# Side-chain replacements in a minibinder against cytochrome c oxidase assembly factor 4-like

The target is mitochondrial cytochrome c oxidase assembly factor 4-like, from Percomorphaceae.

Target sequence: MASPSPHDRSRKDDEDDPVEQMISRTGCAELHYAVQDCMAEHQDWRVCQTQVQAFKDCMMNFQNRRKEQLKKQQVSTDSAAR

Starting binder sequence: SPERIRMMIILNVRVVIYALINGLSVEEALRELIAETKSEEERELLRMIRGSPPYDLALEMLDALRD

Computed backbone of the complex, before any changes:
Amino acid sequence: MASPSPHDRSRKDDEDDPVEQMISRTGCAELHYAVQDCMAEHQDWRVCQTQVQAFKDCMMNFQNRRKEQLKKQQVSTDSAAR
Amino acid sequence: SPERIRMMIILNVRVVIYALINGLSVEEALRELIAETKSEEERELLRMIRGSPPYDLALEMLDALRD
Repeated sequence: MASPSPHDRSRKDDEDDPVEQMISRTGCAELHYAVQDCMAEHQDWRVCQTQVQAFKDCMMNFQNRRKEQLKKQQVSTDSAAR
Repeated sequence: SPERIRMMIILNVRVVIYALINGLSVEEALRELIAETKSEEERELLRMIRGSPPYDLALEMLDALRD
């Protein structure tokens, strides 16, 4: 019986953050870092609109895929229910 | 210091992303991140967001990302 343990992956050092763990699940982590880097450099998200838009598009894509998965799970559950 | 300002900005982005992913308000995201963050320096900076201009920036960013 395998129990995935999230704290085994990335919690031992000084900059671990629960946001990074969640972001890695979305597939949008590279774009998240790009927003962080741009914000750290320019300190104004309006200057970083290209990075923000790319991240937003990636997250919208992730949320659409999750919606479709939930619909398919719901159909599978209905078929298997009872 | 420029290093603290940079960290504050990075933490502010983290708050916004946390709120977006979990469907939370900026206040709820701040509260949860303060409780989960182990670094005292980062926790103090997160607390400083709540009473200062970065809070309004986080509200704007979150609203823009949800639209």

None of these binders was made or assayed; their structures and the effects on binding are all predictions.

## Design 1: K38→E

The starting binder is the first running best. Its K38, in a loop with no lasting target contact, becomes glutamate. This charge reversal is predicted to weaken binding and is dropped. The variant cannot be placed on the target with confidence, so its contacts offer no explanation.

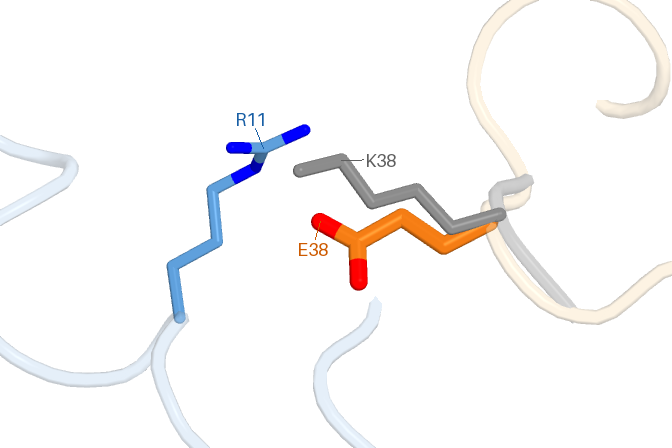
K38→E overlaid on the earlier design's pose, with the old side chain in gray, the new one in orange and target R11 in blue. In every panel, a dashed line is a polar contact in that particular model; some don't hold up in repeat predictions, and the text doesn't count them.

## Design 2: E36→W

In the binder's second helix, E36 rests against target P18. Replacing it with tryptophan is predicted to leave binding about the same, so glutamate stays. The ring also meets P18, while binder R14 stops packing against target D17. The extra bulk apparently finds nothing more to grip.

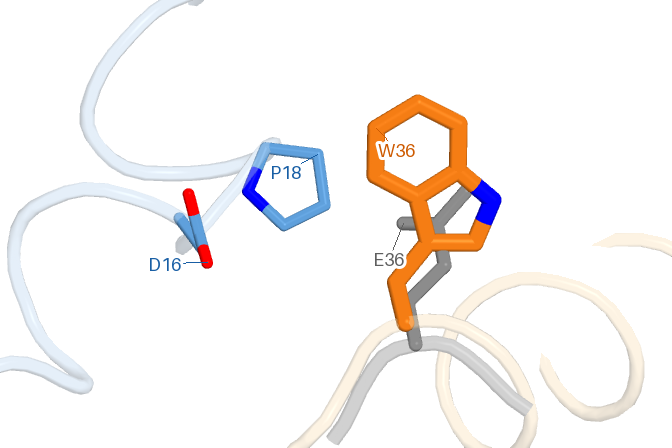
E36→W, with target D16 and P18.

## Design 3: A64→F

Binder A64, in the fourth helix, touches target W45 and forms a backbone hydrogen bond with target K56. Phenylalanine here is predicted to strengthen binding, and this design becomes the running best.

F64 keeps the hydrogen bond and spreads across target W45, V52, Q53 and K56. Binder L65 gains target F55, although binder L57 loses W45. The ring probably buries nonpolar surface that alanine's methyl group cannot reach.

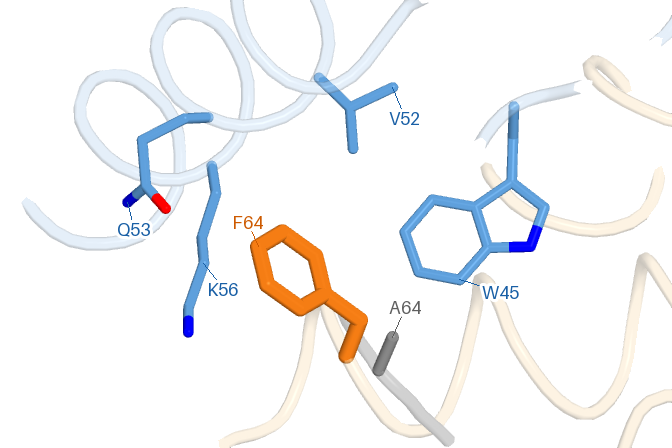
A64→F, with target W45, V52, Q53 and K56.

## Design 4: V13→M and E36→M

Two binder residues become methionine: V13, which lies in the first helix against target Q36 and M39, and E36, which grazes target P18. Together they are predicted to boost binding greatly, and both are carried forward.

M13 keeps valine's partners, and M36 only brushes target V19. Binder L57 regains target W45, while binder E60 loses a salt bridge to target R46. The longer, flexible M13 may fill its site better, but neither replacement is tried alone, so the credit belongs to the pair.

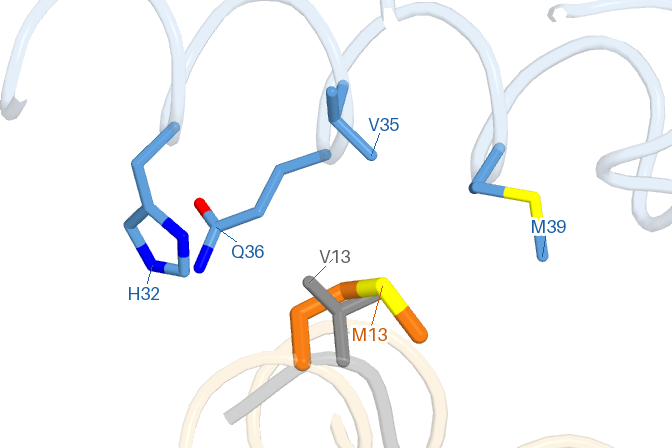
V13→M, with target H32, V35, Q36 and M39.

## Design 5: L57→Q

Binder L57, in the fourth helix, leans on target W45. Glutamine is predicted to improve binding and joins the running best.

Q57 still touches W45 and adds hydrogen bonds to the backbone of target Q43 and W45, though binder I9 loses target A40. The amide likely helps by satisfying backbone groups exposed where a target loop meets a helix, which leucine's side chain cannot do.

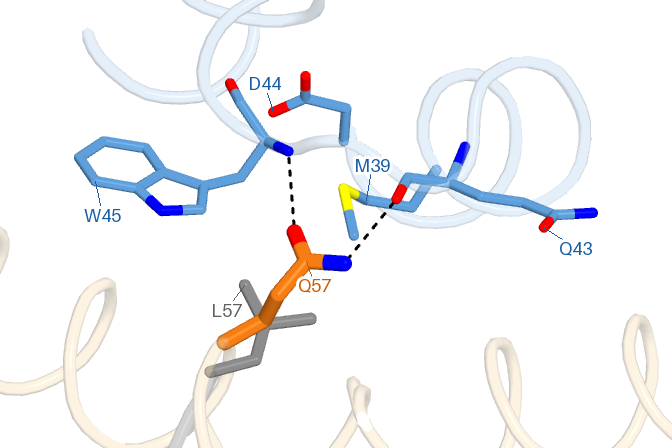
L57→Q, with target M39, Q43, D44 and W45.

## Design 6: R6→E, M61→I and F64→A

Binder R6, in the first helix, touches target A40. In the fourth helix, M61 touches target W45, and F64 covers target W45, V52, Q53 and K56. The three replacements are predicted to make little difference, and none is kept.

E6 and I61 retain their partners, while A64 keeps only W45 and the backbone bond to K56. Given design 3, losing the ring might be expected to cost something. The other replacements may compensate, but the contacts do not show how.

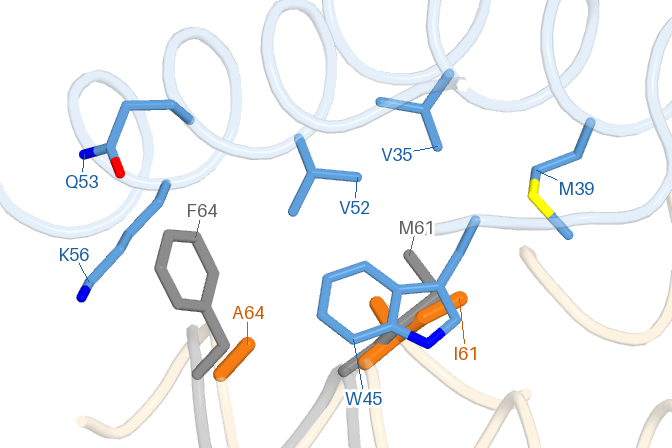
F64→A and M61→I, with target M39, W45, V52, Q53 and K56.

## Design 7: I9→L

In the binder's first helix, I9 sits against target M39 and Q43. Leucine is predicted to be harmless but brings no gain, so I9 remains. The two isomers reach the same residues, suggesting that side-chain branching matters little here.

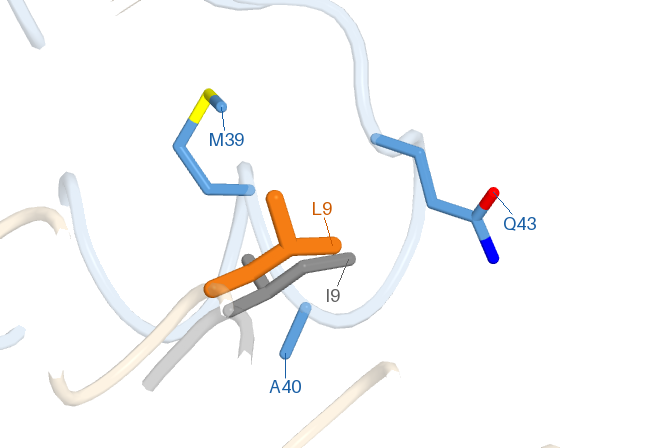
I9→L, with target M39, A40 and Q43.

## Design 8: Q57→F and F64→A

This design replaces binder Q57, which bonds to the backbone of target Q43 and W45, and F64, which covers the target patch from W45 to K56. The pair is predicted to impair binding severely and is discarded.

F57 touches target M39 and W45 but cannot make glutamine's hydrogen bonds. A64 keeps only its backbone bond, and binder M61 loses W45. Giving up polar anchoring and nonpolar cover together probably loosens this region, though the share due to each replacement is unknown.

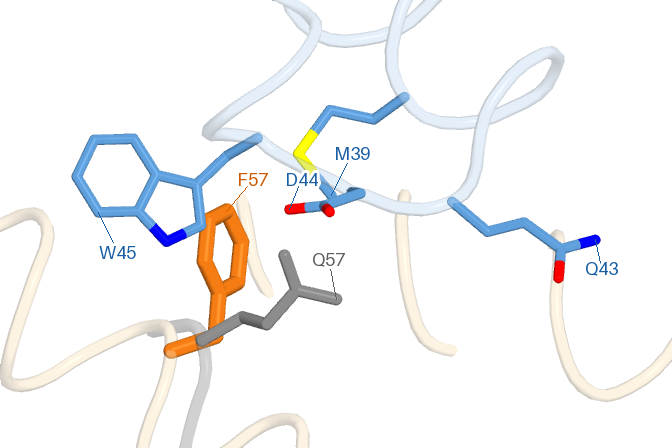
Q57→F, with target M39, Q43, D44 and W45.

## Design 9: M13→H, I17→W and F64→D

Binder M13 contacts target V35, Q36 and M39, while I17, one helical turn along, contacts target I23, H32 and F55. They change along with F64, the ring beside target W45 and V52. The combination is predicted to diminish binding sharply, so the running best stands.

H13 hydrogen-bonds to target H32, and W17 trades I23 and H32 for target M59. D64 loses most of the ring's contacts, and binder Q57 loses its bonds to the target backbone. Charge on a nonpolar patch and crowding at position 17 are both plausible causes.

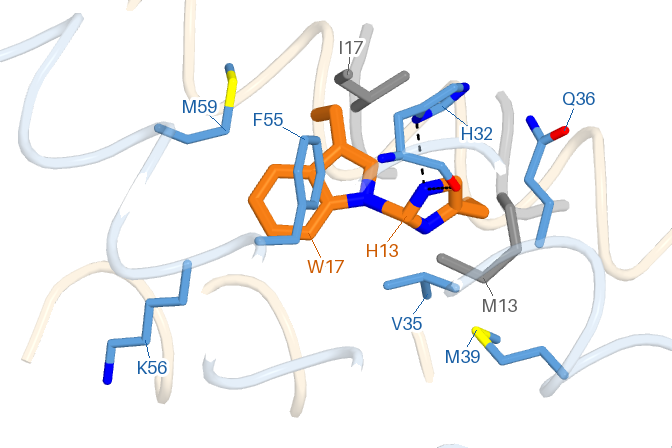
M13→H and I17→W, with target H32, V35, Q36, F55 and M59.

## Design 10: I10→Y

Binder I10, in the first helix, touches target Q36 and A40 and has a backbone hydrogen bond with Q36. Tyrosine is predicted to have little effect and is not adopted. It preserves those contacts and adds a hydrogen bond to target D37, which may gain little because water can satisfy both groups equally well.

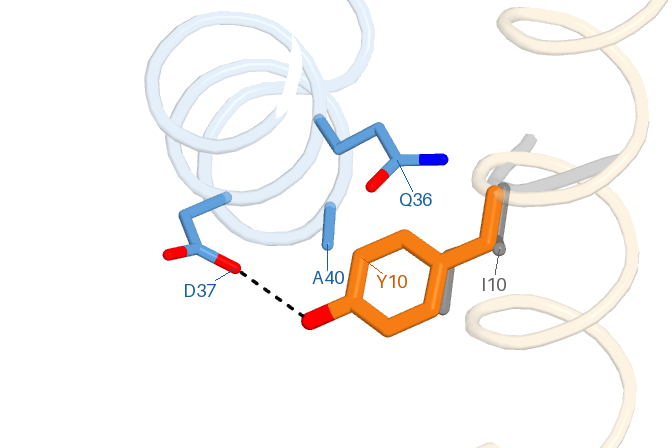
I10→Y, with target Q36, D37 and A40.

## Design 11: I9→A

Binder I9, next to target M39 and Q43, is trimmed to alanine. Predicted binding hardly moves, and the running best is unchanged. A9 touches target M39 and A40, while binder I5 takes over the contact with Q43, perhaps making up for the smaller side chain.

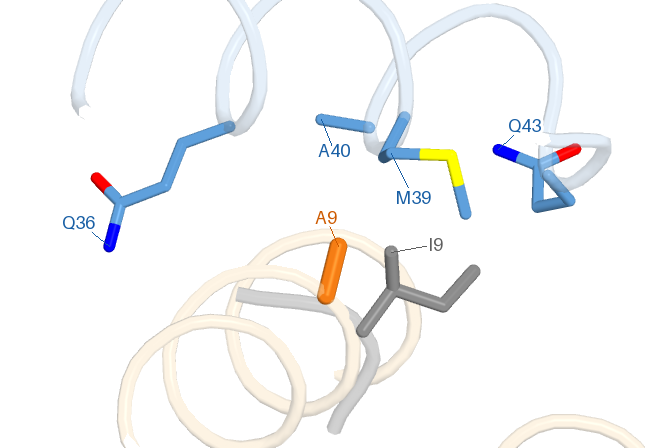
I9→A, with target Q36, M39, A40 and Q43.

## Design 12: M13→F, F64→E and L65→R

Binder M13 lies against target V35, Q36 and M39. In the fourth helix, F64 covers target W45, V52, Q53 and K56, and L65 meets target F55 and K56. Replacing all three is predicted to be very harmful, and the design is set aside.

F13 retains methionine's partners, but neither E64 nor R65 stays in contact with the target. The likeliest cause is the exchange of two hydrophobic side chains for charged ones that prefer water, although an effect of F13 cannot be excluded.

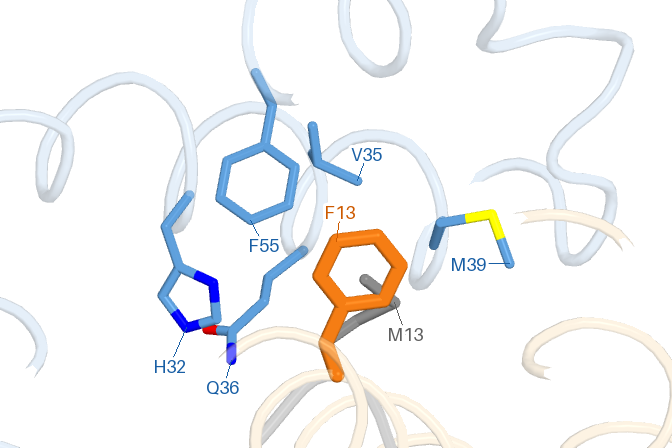
M13→F, with target H32, V35, Q36, M39 and F55.

## Design 13: I9→Y, I17→T and D67→Q

Binder I9 touches target M39 and Q43, I17 touches target I23, H32 and F55, and the terminal D67 has a backbone hydrogen bond with target K56. These replacements are predicted to be helpful together, and all three enter the running best.

Y9 and T17 keep the old partners, and T17 adds a hydrogen bond to H32. Q67 only skims K56. Binder M13 shifts from target M39 toward H32 and F55. Threonine may suit this partly polar site because it offers both a methyl and a hydroxyl, but its contribution is not isolated.

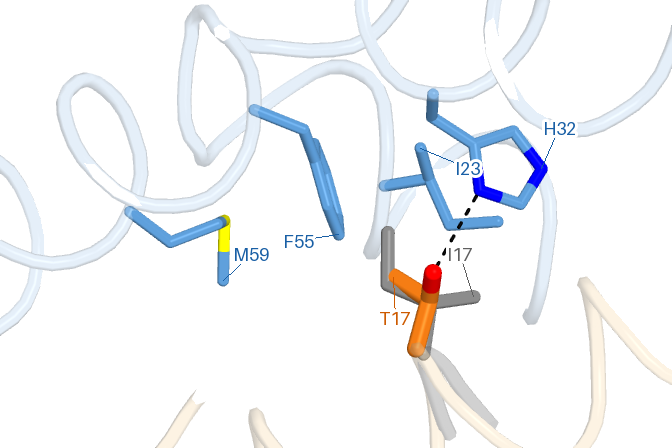
I17→T, with target I23, H32, F55 and M59.

## Design 14: M13→R

Binder M13 now nestles among target H32, V35, Q36 and F55. Arginine in its place is predicted to weaken binding greatly, so methionine stays.

R13 forms a salt bridge with target E20 and hydrogen bonds with H32 and Q36, but it leaves V35 and F55. Binder I10 also loses its backbone bond with Q36. The new polar bonds probably cannot repay the lost hydrophobic packing and the cost of stripping water from a charge.

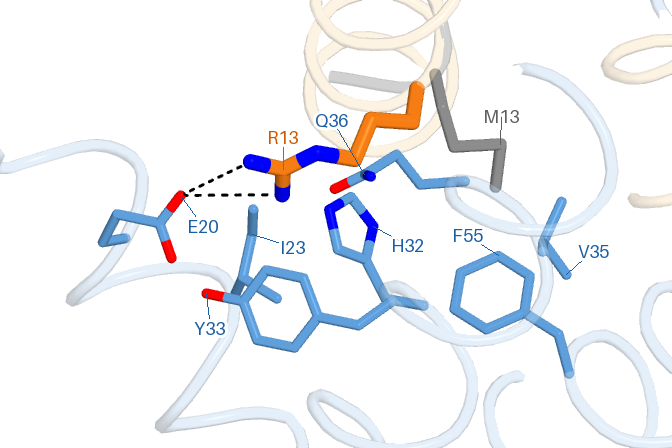
M13→R, with target E20, H32, Y33, V35, Q36 and F55.

## Design 15: I10→S

Serine replaces binder I10, which borders target Q36 and A40. The change is predicted to be harmless, though it is not retained. S10 loses A40 but still touches Q36 and keeps the backbone hydrogen bond, so the larger side chain seems dispensable.

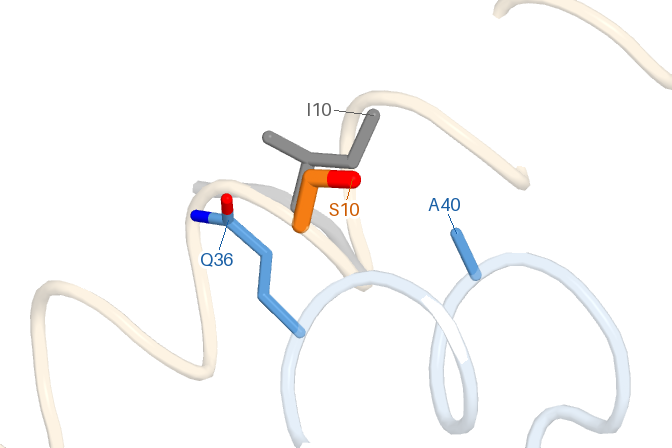
I10→S, with target Q36 and A40.

## Design 16: R6→L

Binder R6, resting on target A40, becomes leucine. Binding is predicted to stay much the same, and arginine remains. L6 also touches A40, which suggests that this contact does not depend on a positive charge.

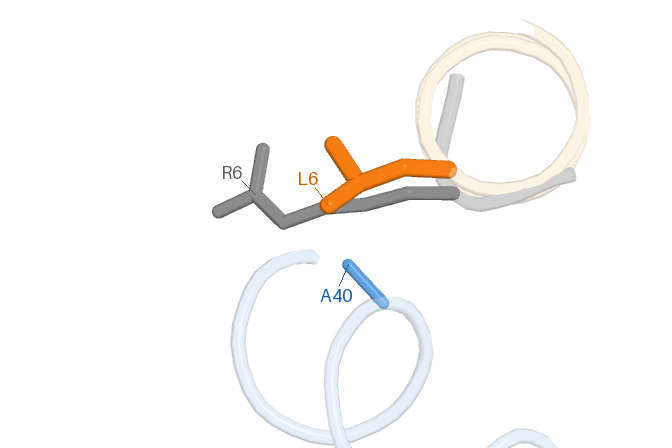
R6→L, with target A40.

## Design 17: R6→F, M13→Y and M61→I

Binder R6 meets target A40, M13 sits among target H32, V35, Q36 and F55, and M61 meets target W45. The replacements are predicted to be roughly neutral together and are not carried forward.

All those contacts persist, and I61 adds target M39. Unlike arginine, Y13 stays against V35 and F55. The site therefore appears to have room for an aromatic ring, which supports the idea that F13 is not the main problem in design 12.

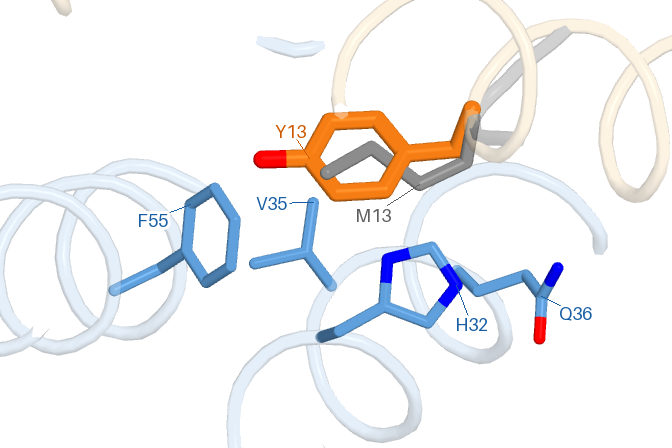
M13→Y, with target H32, V35, Q36 and F55.

## Design 18: M61→Y

Binder M61, beside target W45, becomes tyrosine. No clear change in binding is predicted, so the running best holds. Y61 reaches target V52 as well as W45, but binder M13 exchanges target H32 and F55 for M39, and binder R14 loses its salt bridge to target E20. These gains and losses may cancel.

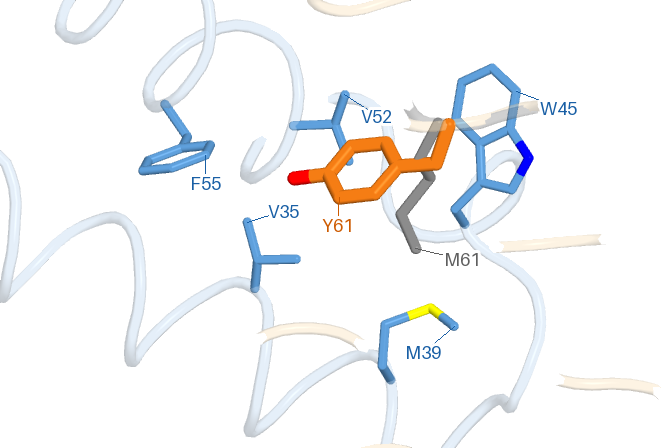
M61→Y, with target V35, M39, W45, V52 and F55.

## Design 19: I10→V and I21→L

Binder I10 touches target Q36 and A40. Farther along the first helix, I21 touches target M22 and T26 and has a backbone hydrogen bond with target R66. The pair is predicted to leave binding essentially unchanged, and neither is kept.

V10 loses A40, L21 adds target M59 and F62, and binder R6 gains a salt bridge to target E41. Such similar side chains may simply redistribute the packing without improving it.

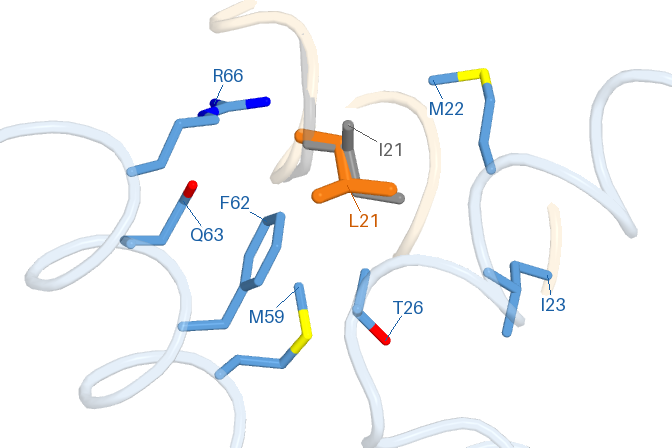
I21→L, with target M22, T26, M59, F62 and R66.

## The best design overall

Design 13 ranks best and is predicted to bind far more strongly than the starting binder, with a confidently modelled interface. It carries I9→Y, V13→M, I17→T, E36→M, L57→Q, A64→F and D67→Q.

Its sequence: SPERIRMMYILNMRVVTYALINGLSVEEALRELIAMTKSEEERELLRMIRGSPPYDQALEMLDFLRQ

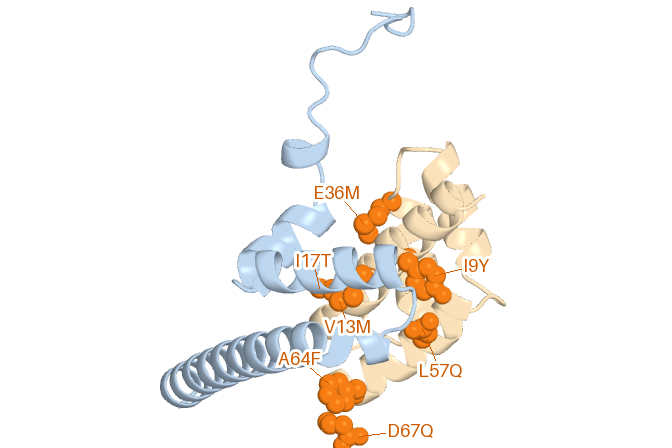
The whole final complex, with the target in pale blue, the binder in pale orange and the side chains that differ from the start as orange spheres.

## What this target wants from a binder

The predictions favor an interface carried by the binder's first and fourth helices. The clearest evidence is on the fourth, where two replacements each help alone: phenylalanine at 64, covering target W45, V52 and K56, and glutamine at 57, hydrogen-bonding to the backbone of target Q43 and W45. Hydrophobic residues at binder positions 61 and 65 complete that face.

On the first helix, the predictions favor a sizeable, uncharged residue at 13 that reaches target V35 and F55, with methionine preferred so far as it is part of a large gain and tyrosine apparently tolerated. Threonine at 17, bonded to target H32, is supported only as part of a combination. Binder positions 6, 9 and 10 accept varied side chains, and extra contacts there need not improve predicted binding.

The predictions argue against arginine at binder position 13, even with its added polar bonds, and against removing Q57 and F64 together. Charged residues at 64 or 65 and tryptophan at 17 are also best avoided, although each appears only alongside other replacements.